User: The target is the transcription-repair coupling factor from Spirosoma.

Target sequence: MFVHTVFFWLRHPESQDDHQALRAGLEGLKSITDITTAYVGTPAETRRPVIDHSYDFALTLVFADKAAHDAYQVHPGHLAFVDKCSHLWERVQIYDAVS

Starting minibinder: GKRRVLEQAKKIIEAAPEEQQEETALILARLIGRFLGEDEELIEEFVEFLRRRGMSEEVLEEVREILREEGEREGDREEFLLASLQV

Structure prediction before any mutation:
């Protein structure tokens, strides 16, 4: 399995319109058939010093392998999401893991 | 620089399935156009790359128009664009 995890920090985290727009964009990614499993989330209500809850959205995408991940990265649905939504965030952090 | 962004766009198109490449080129034109600016040599280099891949003249003209329109706008930083493309 290839697990692609992305954390997003909104440019305007207090904007409900921006929050809703990014959520809609992230949910739209789930239709890309290269993805085995997809989760869209916000910070849980856990608070310990080691827990970073400063992000606004977490995207977890599970792929069968690296080839499926690479196909997602060039998929027009993914590129359209970036085109439509990238103005909403000021920062992203990506972690890729294999299982 | 502008050259690195252009080469990344070419690689994305080359990696895409053939049936998706025209749609991919149109989306990429919007994403990279602000970064290429009004550099007509780079715009034509991208269009010629697409022509060599067999894209229709209609698509080539649309890509050219998008790149010129977007190039009139204030651009994003290279690092932000490259990171955003990888989400």
């Amino acid at each position: 399995m290839f697990v692609h995890t992305v954390f997003f920090w909104l440019r305007h985290p207090e904007s409900q319109d921006d929050h809703q727009a990014l959520r809609a964009g992230l949910e739209g990614l789930k239709s890309i058939t290269d993805i085995t499993t997809a989760y869209v989330g916000t910070p849980a209500e856990t608070r310990r010093p080691v827990i970073d809850h400063s992000y606004d959205f977490a995207l977890t995408l599970v792929f069968a392998d690296k080839a499926a991940h690479d196909a997602y990265q060039v998929h027009p649905g993914h590129l359209a999401f970036v085109d439509k939504c990238s103005h909403l965030w000021e920062r992203v952090q990506i972690y890729d893991a294999v299982s | 620089g502008k050259r690195r962004v252009l080469e990344q766009a070419k690689k994305i198109i080359e990696a895409a399935p053939e049936e998706q490449q025209e749609e991919t080129a149109l989306i990429l034109a919007r994403l990279i156009g602000r970064f290429l600016g009004e550099d007509e040599e780079l715009i034509e280099e991208f269009v010629e790359f697409l022509r060599r891949r067999g894209m229709s003249e209609e698509v080539l003209e649309e890509v050219r128009e998008i790149l010129r329109e977007e190039g009139e706008r204030e651009g994003d930083r290279e690092e932000f664009l490259l990171a955003s493309l990888q989400v």

Expert: However plausible, the structures and binding effects described here are computed, not measured.

User: In the first round, how would the binder mutations E23T and V87E change the interaction with the target?

Expert: They are predicted to weaken it, so the starting sequence remains the working design. Binder E23 originally rests on target P76, while V87, the binder's last residue, nestles among target V6, F8, F81, W89 and V92. The variant has no reliable pose, but a charge in that hydrophobic pocket is a plausible culprit.

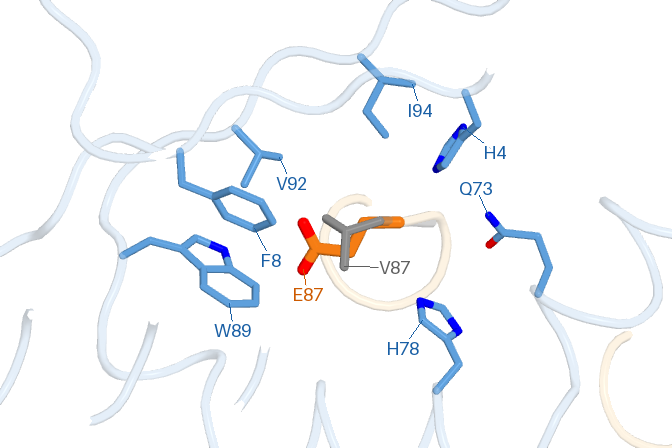
V87E near target F8, W89 and V92, with the old side chain gray, the new one orange and target residues blue. Dashes in these pictures mark polar contacts in a single prediction; the text counts only contacts that most of the models share.

User: Do A15M and L85S strengthen binding?

Expert: No, predicted binding gets weaker. Binder A15 only grazes target V74, and binder L85 lightly brushes target Q73, H78, L79 and V82. The variant cannot be placed with confidence, and such faint contacts don't explain the loss.

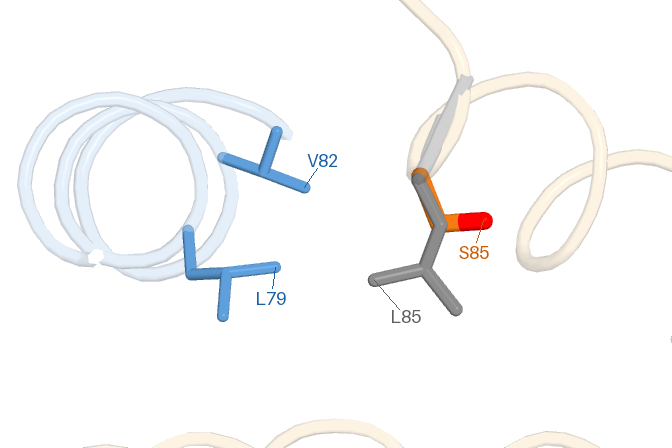
L85S beside target L79 and V82.

User: Claim: the Q20Y, T24N variant binds better than the working design. Agree or disagree?

Expert: Agree, it is predicted to bind far better and becomes the working design. On binder helix 2, Q20 touched target P76, whereas Y20 spans H75 and P76. Binder N24 keeps threonine's contact with target L79, reaches P76 and hydrogen-bonds to the V74 backbone. Elsewhere, binder I27 meets target D83, binder L28 meets target L79, and binder D76 forms a salt bridge with target R11. The broad ring and the amide may both help, but their effects aren't separated.

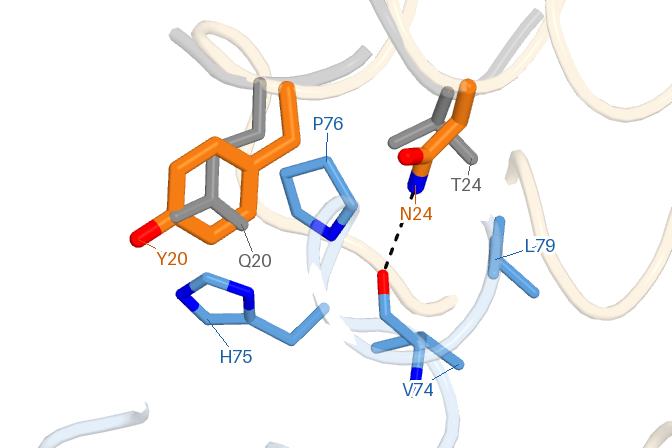
T24N and Q20Y with target V74, H75, P76 and L79.

User: How would adding L31I, F35L and F80H change the interaction?

Expert: They are expected to strengthen it, and all three join the working design. On binder helix 5, H80 lies against target S86, W89 and E90 as phenylalanine did, but adds hydrogen bonds to the S86 and W89 backbones, a possible source of the gain. Binder I31 still touches target V82 and D83, and neither residue at binder position 35 makes steady contact. Binder R34 gains polar bonds to target D83 and S86, while a few contacts disappear, including the salt bridge to target R11.

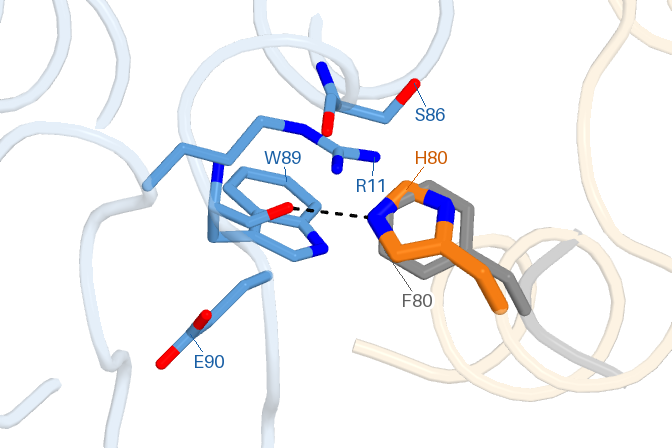
F80H among target R11, S86, W89 and E90.

User: Do I27L and Q86N strengthen binding?

Expert: No, predicted binding stays about the same, so neither is kept. Binder L27 covers target P76, L79 and A80 just as the similarly sized isoleucine does. Binder N86 retains a backbone hydrogen bond to target Q73 and loses the one to H4.

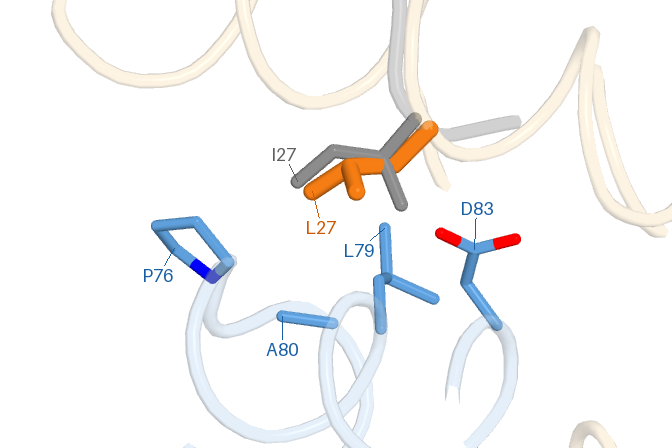
I27L against target P76, L79, A80 and D83.

User: Claim: Y20N, H80N and V87L improve on the working design. Agree or disagree?

Expert: Disagree; modelled binding is worse. Binder N20 loses target H75, and binder N80 trades histidine's contacts for a hydrogen bond to the target E90 backbone. Binder L87 stays in the pocket, but its backbone bonds shift from target H4 and Y72 to Q73 and H78. Losing either ring or reseating the tail could be responsible.

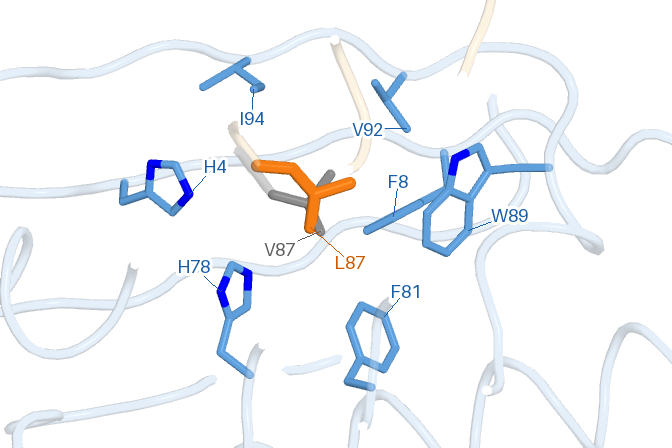
V87L among target F8, F81, W89, V92 and I94.

User: What would E23L and I31M do to the interaction?

Expert: They likely wouldn't change it, by prediction, and the working design stands. Binder L23 still meets target P76, and binder M31 still meets target V82 and D83, suggesting that these sites accept some variety. Binder R34 loses its bonds to target D83 and S86 at no evident cost.

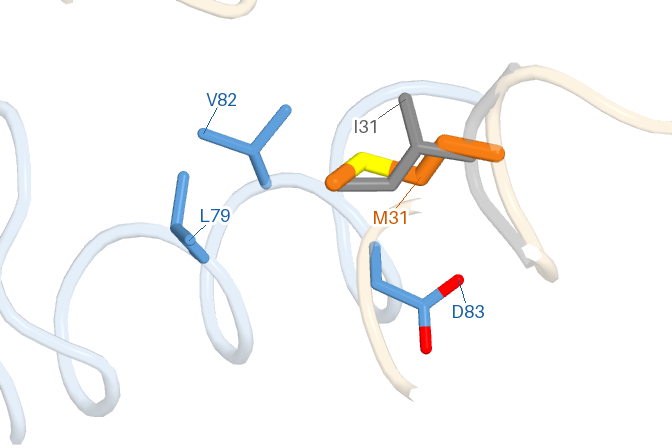
I31M beside target L79, V82 and D83.

User: Do I12T, L28V and I31K make binding stronger?

Expert: No, computed binding gets far weaker. In the working design, I12 on helix 1 and L28 on helix 2 both lean on target L79, while binder I31 covers target V82 and D83. No dependable pose emerges for the variant, but making this hydrophobic face smaller and more polar may spoil the fit.

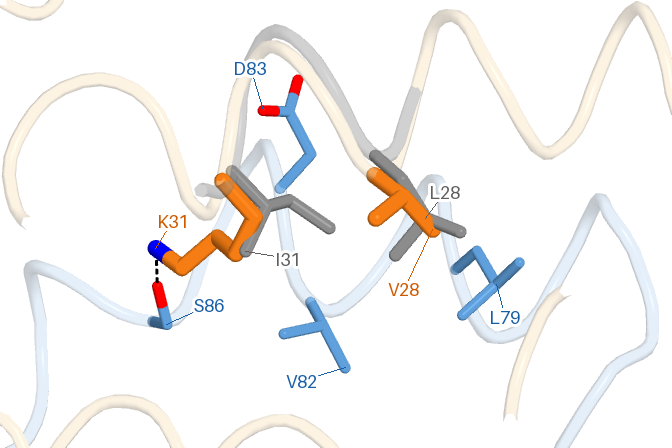
I31K and L28V with target L79, V82, D83 and S86.

User: Claim: the R30N, H80E variant beats the working design. Agree or disagree?

Expert: Disagree; it is predicted to bind worse. Binder R30 forms a salt bridge with target D83, which the short, neutral asparagine hardly reaches. Binder E80 pairs with target R11 but gives up histidine's contacts with target S86, W89 and E90. The new charge pair apparently cannot repay those losses.

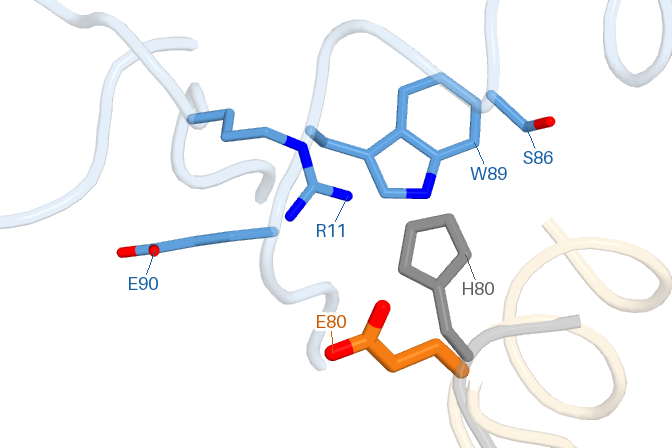
H80E with target R11, S86, W89 and E90.

User: How would L28N and R30K change the interaction in this round?

Expert: They are predicted to weaken it greatly. Binder K30 preserves the salt bridge with target D83, whereas binder N28 nearly loses hold of target L79. That points toward the missing leucine, although the two mutations aren't tested separately.

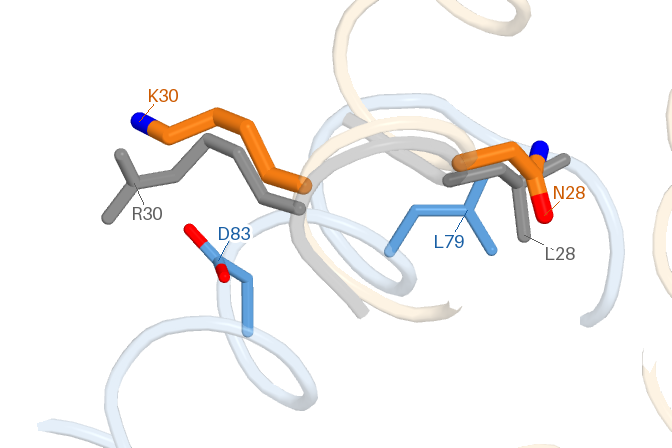
R30K and L28N beside target L79 and D83.

User: Do I27V and L85F strengthen binding?

Expert: No, modelled binding weakens. Binder V27 touches target L79 and D83 but lets go of P76 and A80, perhaps because valine is shorter than isoleucine. Binder F85, despite its bulk, only skims the target, as leucine did.

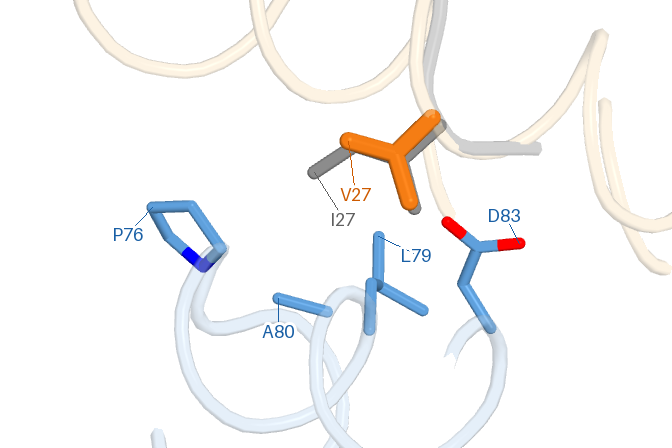
I27V near target P76, L79, A80 and D83.

User: Claim: I31N with V87D makes a better binder than the working design. Agree or disagree?

Expert: Disagree; it is expected to bind far worse. The mutations put a polar group where binder I31 meets target V82, and a charge where binder V87 fills the hydrophobic pocket. Burying either is probably costly, though the variant's pose is too uncertain to confirm this.

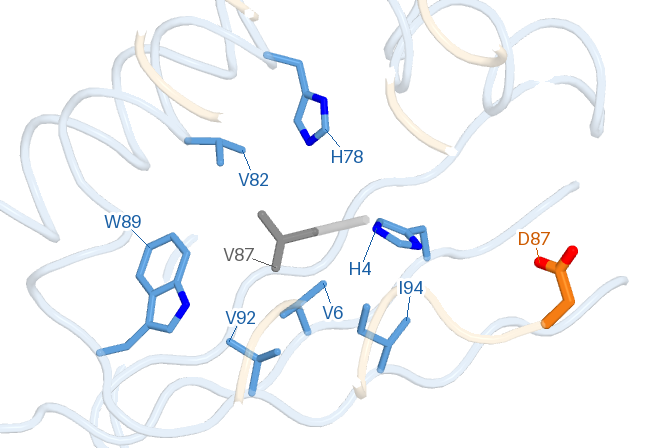
V87D, laid onto the working design's pose, near target V6, W89, V92 and I94.

User: How would Y20I, Q86L and V87I affect the interaction?

Expert: They would weaken it, according to the prediction. Binder I87 keeps valine's contacts and adds target V82 and I94. However, binder I20 loses target H75 and scarcely reaches P76, and binder L86 drops the backbone bond to target H4. Those losses seem to outweigh any benefit of a fuller pocket.

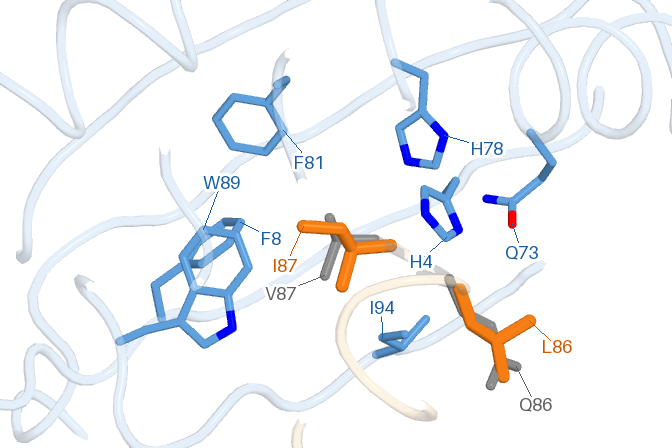
V87I and Q86L with target H4, F8, Q73, F81, W89 and I94.

User: Do I27V, I31N and Q86I tighten binding?

Expert: No, predicted binding falls sharply. Binder V27 again loses target P76 and A80, and binder N31 gains a hydrogen bond to the target D83 backbone but leaves V82. Binder I86 keeps its backbone bonds and adds contact with target I94, so thinner hydrophobic packing along binder helix 2 is the likelier cause.

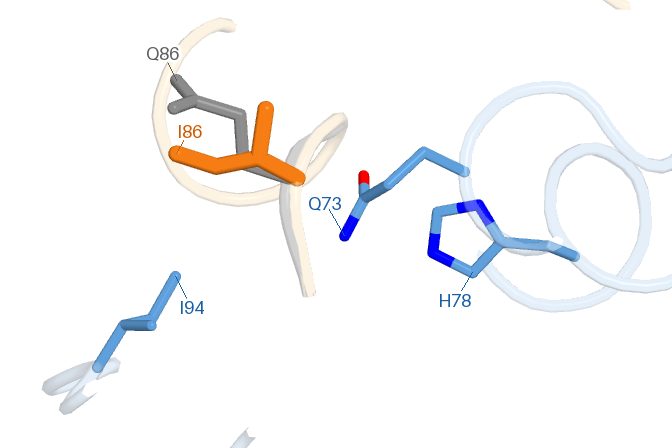
Q86I beside target Q73, H78 and I94.

User: Claim: the A16L, Y20R variant binds better than the working design. Agree or disagree?

Expert: Disagree; its computed binding is far worse. In the binder loop, L16 touches target V74 as alanine did, while binder R20 keeps target P76 but loses H75. Binder N24 also loses its hydrogen bond to target V74, and binder E23 and I27 come off target P76, suggesting that the whole patch is disturbed.

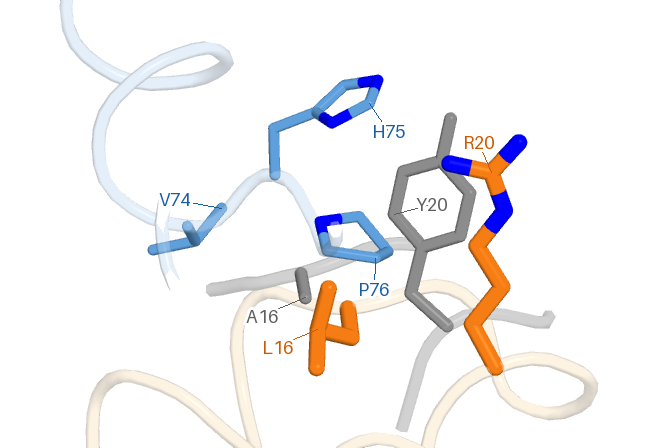
Y20R and A16L with target V74, H75 and P76.

User: How would A15S, E23L and R34P change the interaction?

Expert: They are predicted to leave it about the same, and none is carried forward. Binder S15, like alanine, only grazes target V74, and binder L23 stays on target P76. Binder P34 loses arginine's bonds to target D83 and S86, which again appear dispensable.

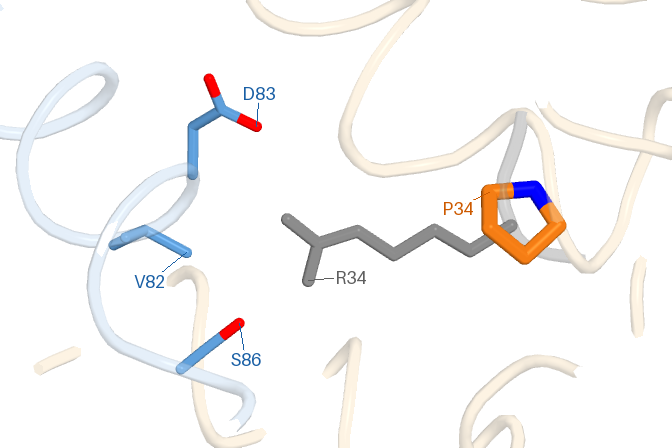
R34P near target V82, D83 and S86.

User: Do E23F, N24Y and A83E strengthen binding?

Expert: No, modelled binding gets much weaker. Binder F23 stays on target P76, binder Y24 still hydrogen-bonds to the target V74 backbone, and binder position 83 remains at the fringe of target V92 and I94. Yet binder Y20 loses target H75 and P76, and binder A16 loses target V74. With binder Y24 now pressing on target V74 and P76, the new rings may be crowding out their neighbors.

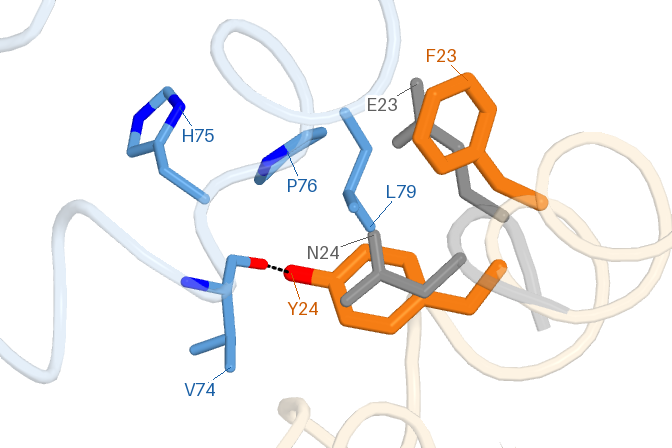
N24Y and E23F with target V74, H75, P76 and L79.

User: Claim: Y20I, S84I and Q86D improve on the working design. Agree or disagree?

Expert: Disagree; predicted binding is far worse. Binder I20 loses target H75. Binder I84 adds contact with target V82 and S86 but cannot make serine's hydrogen bond to target W89, and binder H80 loses its own bond to that residue's backbone. Binder D86 keeps its backbone bonds. The missing ring and hydrogen bonds may both contribute.

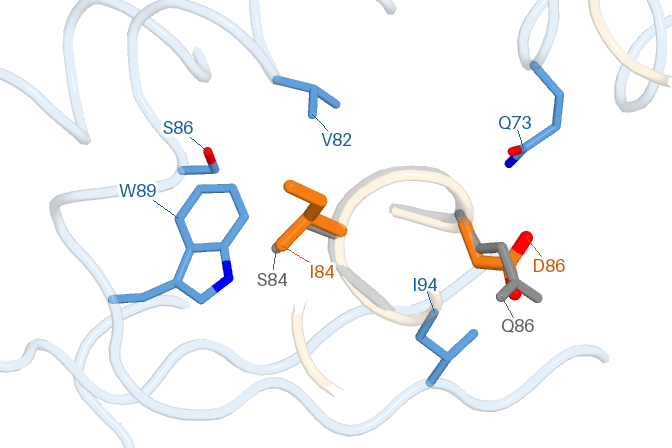
S84I and Q86D with target Q73, V82, S86, W89 and I94.

User: Which design comes out best overall?

Expert: The working design carrying Q20Y, T24N, L31I, F35L and F80H. It has a confidently modelled interface and is predicted to bind far better than the start.

Final sequence: GKRRVLEQAKKIIEAAPEEYQEENALILARIIGRLLGEDEELIEEFVEFLRRRGMSEEVLEEVREILREEGEREGDREEHLLASLQV

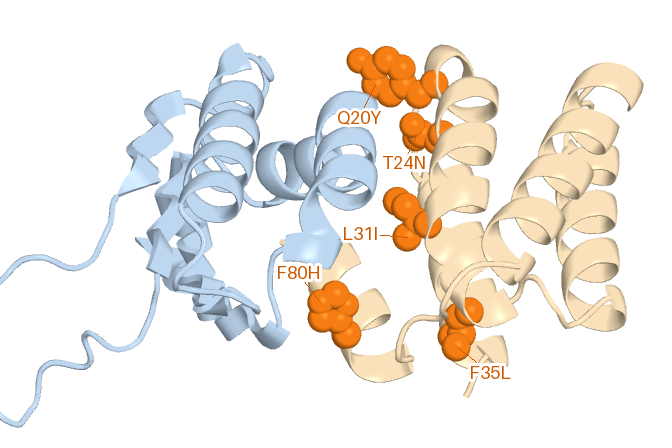
The whole final complex, with the target pale blue, the binder pale orange and side chains that differ from the start as orange spheres.

User: What does this target want from a binder?

Expert: The predictions favor a hydrophobic face against the target helix bearing P76, L79 and V82, though every round combines mutations, so individual roles are inferred. On the binder, that means I12, isoleucine or leucine at 27, L28, and a nonpolar residue such as isoleucine or methionine at 31. Beside these, they favor binder Y20 over target H75 and P76, with a compact N24 bonding to the target V74 backbone.

Near the binder's C-terminus, they favor H80 and S84 for hydrogen bonds around target W89, backbone bonds from binder positions 86 and 87, and valine at 87 in the hydrophobic pocket. A positive charge at binder position 30 may help opposite target D83, while binder E23 and R34 look replaceable.

The predictions argue against an acidic side chain at binder position 87, polar residues at 28 or 31, shortening 27, removing the rings at 20 or 80, and crowding 23 and 24 with aromatic rings together.